# Substitutions in a nanobody directed at SNF11

The target was the transcription regulatory protein SNF11 from Saccharomycetaceae.

Target sequence: MEIGDSYQSQEGFGQGVPRAEDEQLQYKIQLLLHINSILLARVMQMAGGNGEGSVPEQLQPIASQYLKRVHANLQCISQINQGARSAKPLISDAPQLLVQQPAQDILAKLYLLMTRVFEIW

Starting nanobody, numbered sequentially along the chain: QVQLQESGGGLVQAGGSLRLSCAGSGRLSDYMSVAWFRQAPGKEREFVSSIDLSGGSTVYRDSVKGRFTIARDNAANAVYLQMNSLKPEDTAVYYCAALSGTSYQYYWGQGTQVTVSS

Predicted starting complex, target first:
Amino acid sequence: MEIGDSYQSQEGFGQGVPRAEDEQLQYKIQLLLHINSILLARVMQMAGGNGEGSVPEQLQPIASQYLKRVHANLQCISQINQGARSAKPLISDAPQLLVQQPAQDILAKLYLLMTRVFEIW
Amino acid sequence: QVQLQESGGGLVQAGGSLRLSCAGSGRLSDYMSVAWFRQAPGKEREFVSSIDLSGGSTVYRDSVKGRFTIARDNAANAVYLQMNSLKPEDTAVYYCAALSGTSYQYYWGQGTQVTVSS
Repeated sequence: MEIGDSYQSQEGFGQGVPRAEDEQLQYKIQLLLHINSILLARVMQMAGGNGEGSVPEQLQPIASQYLKRVHANLQCISQINQGARSAKPLISDAPQLLVQQPAQDILAKLYLLMTRVFEIW
Repeated sequence: QVQLQESGGGLVQAGGSLRLSCAGSGRLSDYMSVAWFRQAPGKEREFVSSIDLSGGSTVYRDSVKGRFTIARDNAANAVYLQMNSLKPEDTAVYYCAALSGTSYQYYWGQGTQVTVSS
């Protein structure tokens, strides 16, 4: 679509008509925001449930990594919103998990899904 | 280490507007980003919006896109959240947080209550 040519938003005319690619980009954004909500919730649990407590010293490296991933995911969303349709999260491997069965943890599953979604779409 | 103070919360009718302010005691420009989160009773704290303090790029949760605008004012050392077309589901305590690029920790404000009546 050329800029300025027939660029009018009206019912029945195709300015901004959604493509399957646009729906895929929206899904990517929502997936990253969902991952971020879980990362943040876990950091807050490390800090006593509401974030007012300090993170115990042995957990500080993990909490830092979680928030670094939150930032990286927001940067990816920003790049997508600015038109970088092939942008990928800077950190794509699953985070260190503090659970007995890491492979069954929702974060591990979400990171596998994220990697596949950003590879295919 | 920055100390953050939220203000601008209150009671407003649905369809109304509020402007939240996040003022910093230290220079916010020394941080990577400022974000707004909100927490409704009985729910987890959720992301609302963020602004990158180097490039100014913004991110919004889908449910507030087009209604909320995040912006910064370096002269006032503050970040604002303009909230328009408010809905009862926007009722929550709103928190601002600054992300340090050296420690990768959020430094949180105390929160400001927003209540949207139907």

All structures and effects described here came from computation, and none was measured experimentally.

## CDR3 and CDR1 around target His71

Leu99Phe, in the binder's CDR3, probably made a much worse binder than the starting design. Leu99 had packed against target His71, whereas the variant yielded no reliable model of the complex. The rigid phenyl ring may have been too bulky for the space that leucine filled.

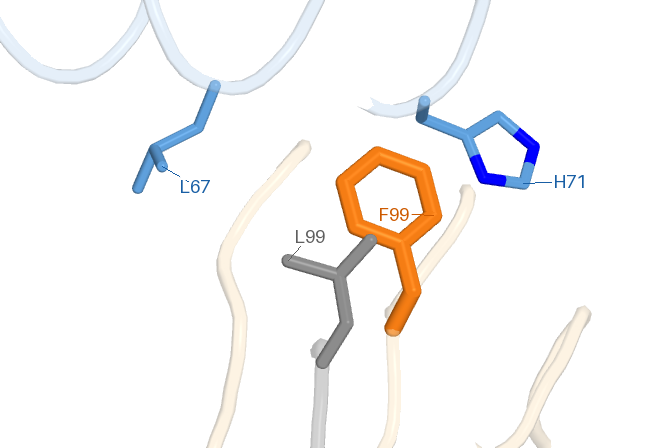
Leu99Phe beside target Leu67 and His71, with the old side chain gray, the new one orange and target residues blue. These views use one predicted model apiece and draw its polar contacts as dashes; some don't hold up in repeat predictions, and the text doesn't count them.

The Met32Leu variant, altered in CDR1, gained greatly in predicted affinity and became the running best. Like methionine, leucine rested against target His71, but the binder shifted its pose and its Tyr104 now reached that histidine too. A shorter, less flexible hydrophobic side chain may have allowed a snugger fit around the imidazole ring.

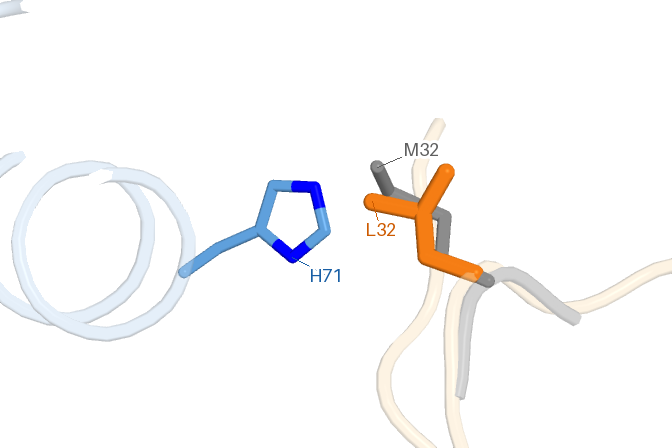
Met32Leu beside target His71.

In silico, Tyr104Met in CDR3 sharply lowered affinity relative to the new running best. The tyrosine had lain against target Ser64, Lys68 and His71, and with methionine the binder could not be placed with confidence. A flexible chain was presumably a poor replacement for a broad ring spanning this stretch of helix.

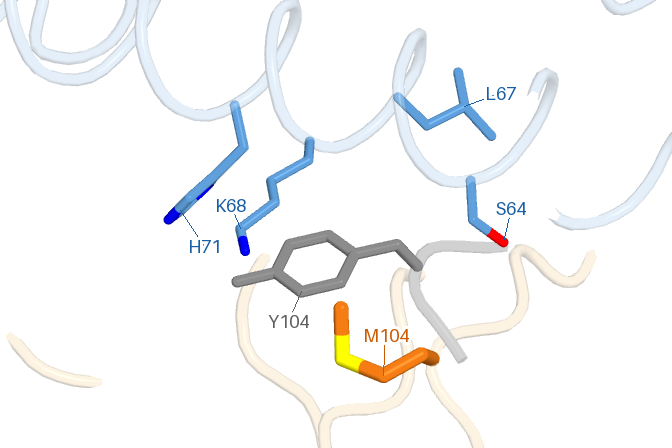
Tyr104Met overlaid on the earlier pose, near target Ser64, Leu67, Lys68 and His71.

Once Leu99Val was introduced, the predicted interaction weakened greatly. No dependable pose remained, and the shorter valine may have been unable to reach target His71 as leucine had. Since a larger and a smaller hydrophobic residue had both fared badly, binder position 99 appeared sensitive to shape.

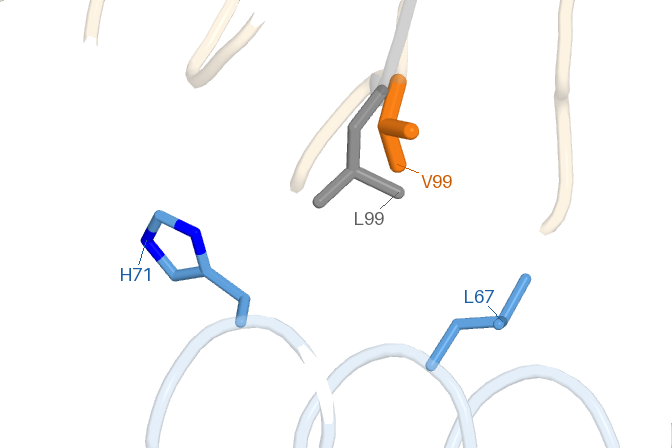
Leu99Val overlaid on the earlier pose, near target Leu67 and His71.

Tyr104Leu was probably a far weaker binder than the running best. The tyrosine's contacts with target Ser64, Lys68 and His71 gave way to an uncertain binding mode. As with methionine, hydrophobicity alone did not seem to make up for the missing ring and hydroxyl.

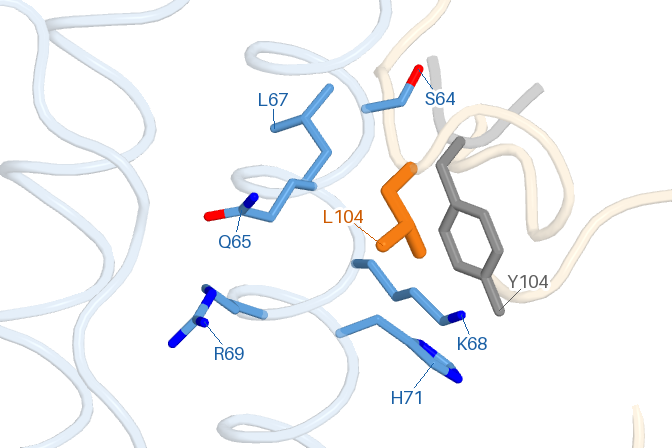
Tyr104Leu overlaid on the earlier pose, with target residues including Ser64, Lys68 and His71.

The Leu32Asn variant lost much of its predicted affinity. Leucine had packed on target His71, but asparagine produced no convincing complex. The two are similar in size, which suggested that the polar amide was unsuited to a position that shields the histidine from water.

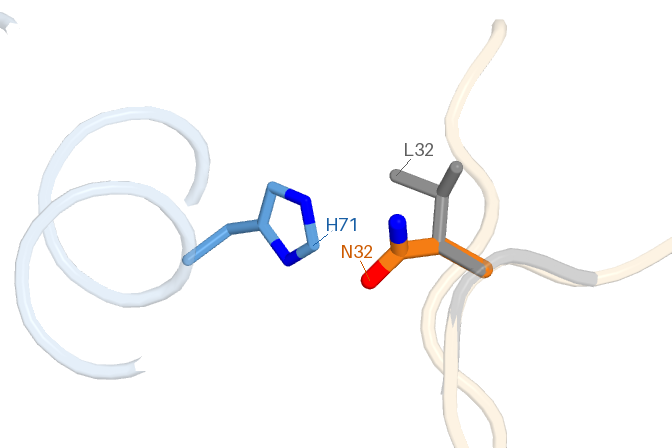
Leu32Asn overlaid on the earlier pose, beside target His71.

## CDR3 at target Leu40 and Leu67

In the calculations, Tyr106Glu reduced affinity steeply. This CDR3 tyrosine had covered target Leu40 and Leu67, and its replacement left the binder without a trustworthy pose. Burying a carboxylate against two leucines would cost its hydration while offering no charged partner in return.

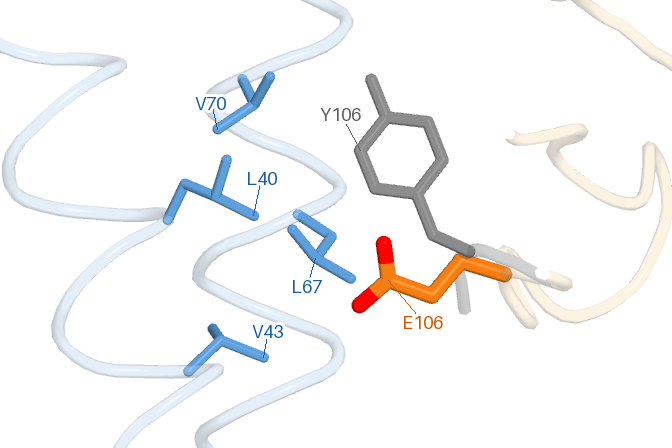
Tyr106Glu overlaid on the earlier pose, near target Leu40, Val43, Leu67 and Val70.

With Tyr106Asp, the modelled interaction likewise became far weaker, and no pose could be assigned reliably. Aspartate carries the same charge on a shorter chain and would cover even less of the two target leucines. Both results were consistent with a need for nonpolar bulk here.

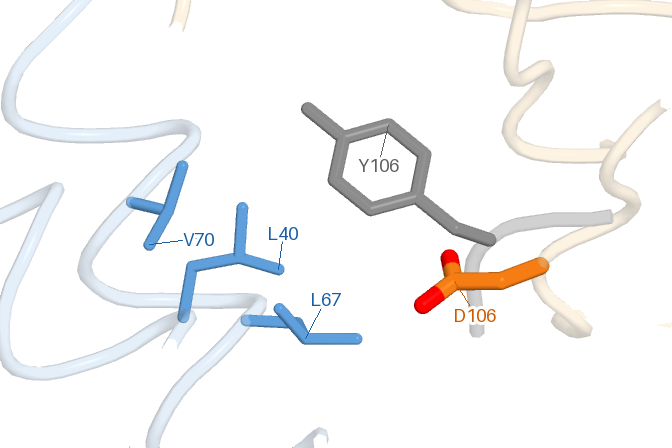
Tyr106Asp overlaid on the earlier pose, near target Leu40, Leu67 and Val70.

## CDR2 near target Ser78

Ser57Gly, in CDR2, probably made a better binder and was carried forward with Leu32 as the running best. Ser57 had hydrogen-bonded to target Ser78 in the starting design, but by this stage it only grazed Ser78 and Gln82, as did the glycine. The neighbouring binder residue, Thr58, gained a backbone hydrogen bond to target Asn81, while binder Tyr104 lost its contact with target His71. Glycine's conformational freedom may have let the main chain settle closer to the helix.

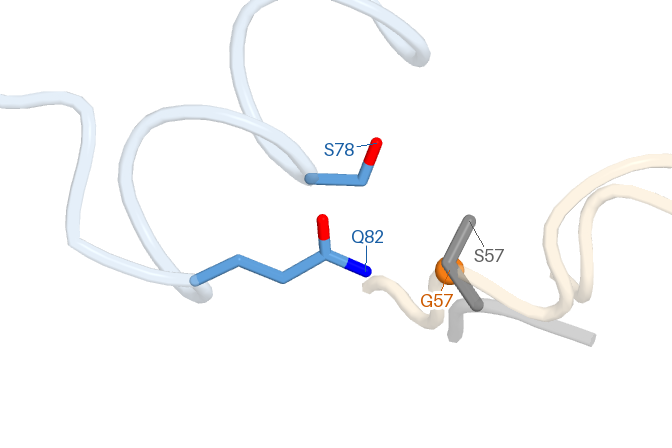
Ser57Gly beside target Ser78 and Gln82.

## CDR1 facing target His71

The Leu32Gln variant showed a large loss of predicted affinity against this running best. In place of leucine's packing on target His71, there was no well-defined complex. Glutamine is roughly as long as the original methionine, so polarity seemed a likelier cause than reach, as it had for asparagine.

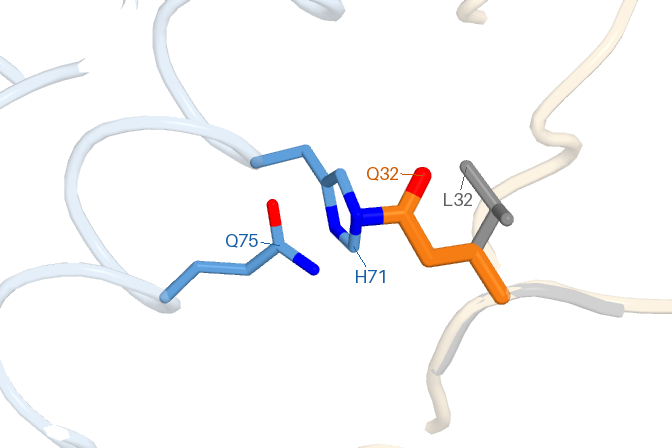
Leu32Gln overlaid on the earlier pose, near target His71 and Gln75.

Computationally, Leu32Tyr also lowered affinity by a wide margin. The tyrosine still packed against target His71, so the contacts alone did not explain the loss. A large, flat ring may have fitted less well than a compact aliphatic group.

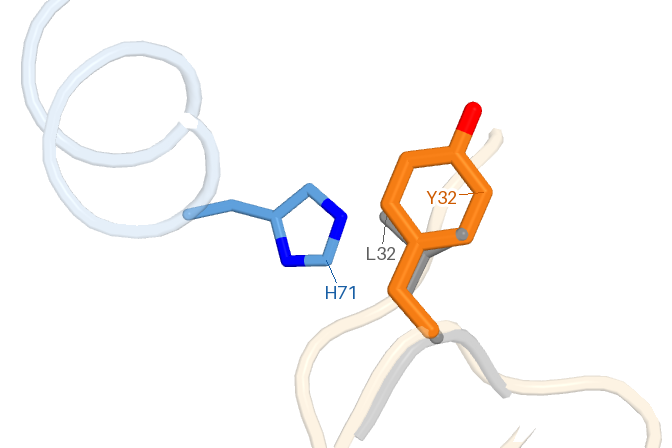
Leu32Tyr beside target His71.

When Ser33Glu was introduced, the predicted interaction weakened severely. This CDR1 serine had made only slight contact with target His71, yet the variant had no credible pose. Glutamate may have been too large or too highly charged for the site, or serine may have been supporting the shape of the loop.

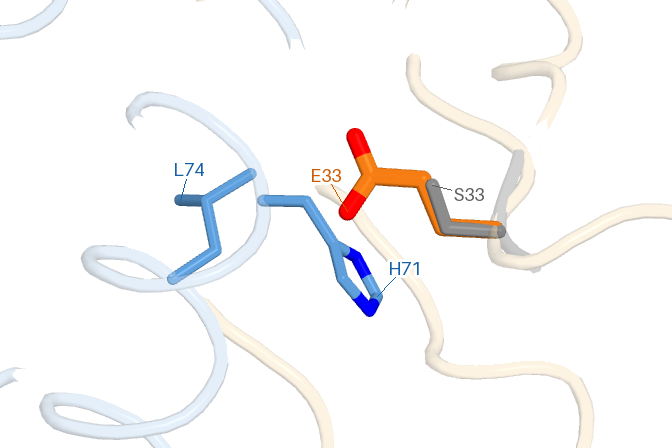
Ser33Glu overlaid on the earlier pose, near target His71 and Leu74.

Leu32Phe was expected to bind much less well than the running best. Like tyrosine, phenylalanine retained the packing on target His71. Because it lacks the hydroxyl, the bulk or shape of the ring became the more plausible explanation for both losses.

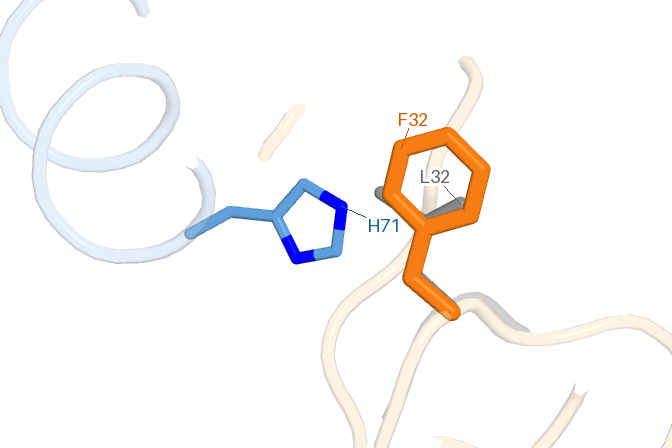
Leu32Phe beside target His71.

The Ser33Ala variant suffered a large drop in predicted affinity and could not be positioned reliably on the target. Serine's marginal contact with target His71 did not account for this. Since alanine only removes the hydroxyl, size and charge could not explain both substitutions at this position, and a structural role for serine within the binder seemed more likely.

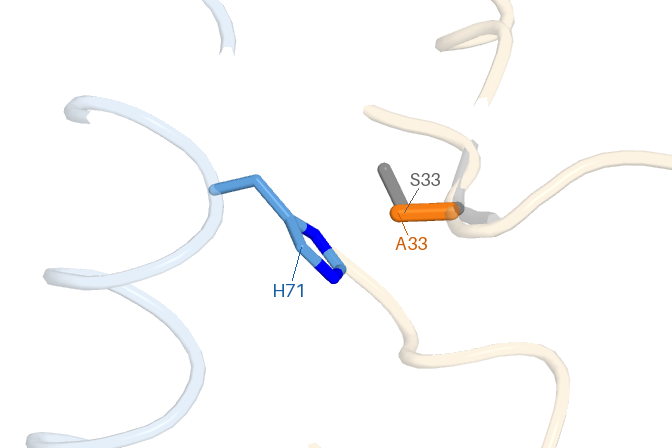
Ser33Ala overlaid on the earlier pose, beside target His71.

## CDR3 along the target helix around Ser64 and Leu67

In silico, Ser103Arg left affinity essentially unaltered, and it was not carried forward. Arginine kept the serine's backbone hydrogen bond to target Ser64 and added a hydrogen bond to target Gln60, while binder Tyr104 gained packing on target Leu67. A main-chain bond can survive a change of side chain, and the new contacts may have been offset by the cost of immobilising a long, well-hydrated residue.

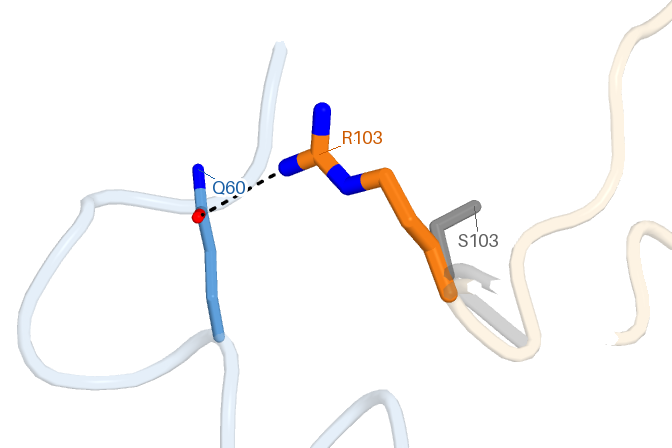
Ser103Arg beside target Gln60.

After Tyr104Lys was introduced, the computed interaction was much weaker. The tyrosine had packed on target Ser64 and Lys68, whereas lysine gave no reliable binding mode. Repulsion from Lys68 may have contributed, although the earlier uncharged replacements suggested that losing the tyrosine was enough.

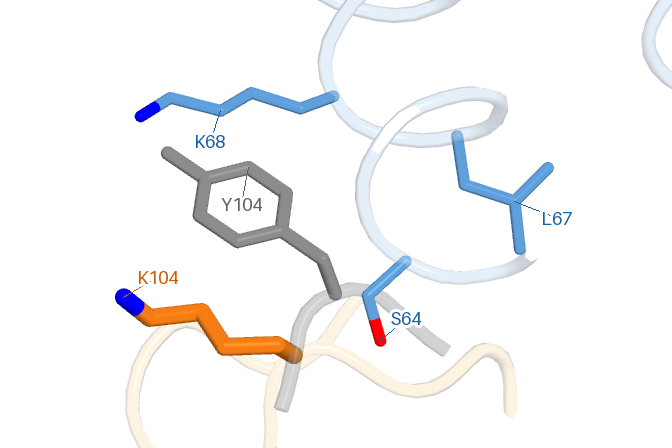
Tyr104Lys overlaid on the earlier pose, near target Ser64, Leu67 and Lys68.

Tyr106Asp, now made in the design carrying Gly57, was again probably a far worse binder. Packing on target Leu40 and Leu67 once more gave way to an uncertain pose. The change in CDR2 had apparently not made a charge more acceptable on this hydrophobic patch.

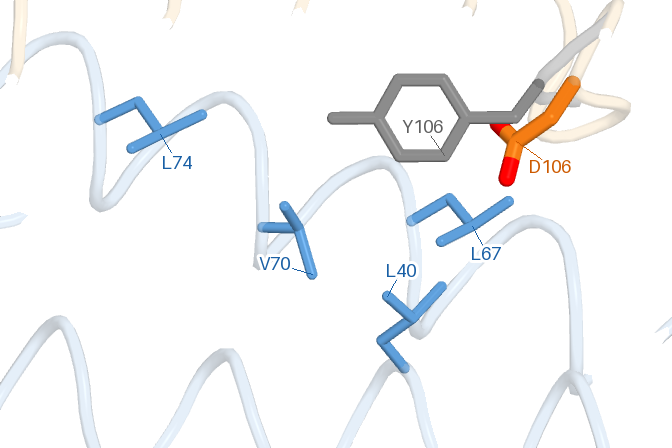
Tyr106Asp overlaid on the earlier pose, near target Leu40, Leu67, Val70 and Leu74.

The Tyr104Asn variant lost a great deal of predicted affinity, and its placement on the target was unresolved. A small amide can form hydrogen bonds but offers little surface to lay against target Ser64 and Lys68. Hydrophobic, charged and polar replacements had thus all fared poorly, pointing to a need for tyrosine's ring, though no other aromatic residue was tried.

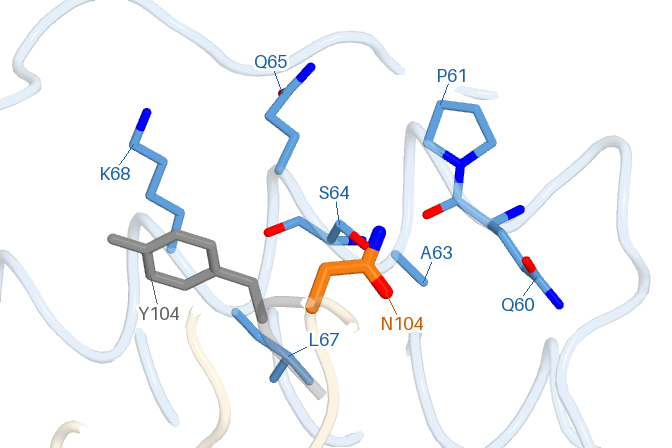
Tyr104Asn overlaid on the earlier pose, with target residues including Ser64, Leu67 and Lys68.

## The interface as a whole

The best design overall was Met32Leu/Ser57Gly, which was predicted to bind far better than the starting nanobody and had a confidently modelled interface.

Final sequence: QVQLQESGGGLVQAGGSLRLSCAGSGRLSDYLSVAWFRQAPGKEREFVSSIDLSGGGTVYRDSVKGRFTIARDNAANAVYLQMNSLKPEDTAVYYCAALSGTSYQYYWGQGTQVTVSS

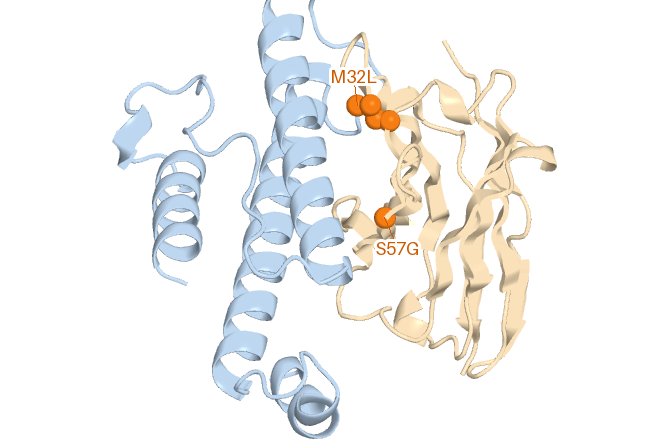
The final complex, with the target pale blue, the binder pale orange and the Met32Leu/Ser57Gly positions shown as orange spheres.

The predictions favoured a binder that covered the helical face of SNF11 with closely fitting, largely nonpolar side chains. Target His71 was best served by leucines at binder positions 32 and 99. Tyrosine was preferred at binder position 104, against target Ser64 and Lys68, and at 106, against target Leu40 and Leu67. In the binder's framework, Phe37 packed on target Leu40, Arg45 on Met44, and Phe47 on Leu33 and Leu74, while Val59 of CDR2 lay against target Leu74, Ile77 and Ser78. These four binder positions were never varied.

Hydrogen bonds completed the modelled interface, joining binder Asp52 to target Gln75, and binder Thr58 and Ser103, through backbone bonds, to target Asn81 and Ser64 respectively. Glycine was favoured at binder position 57, and position 103 accepted serine or arginine about equally. The predictions argued against amides or aromatic rings at 32, phenylalanine or valine at 99, non-aromatic residues at 104 and acidic residues at 106. They also favoured keeping binder Ser33, however little it touched the target.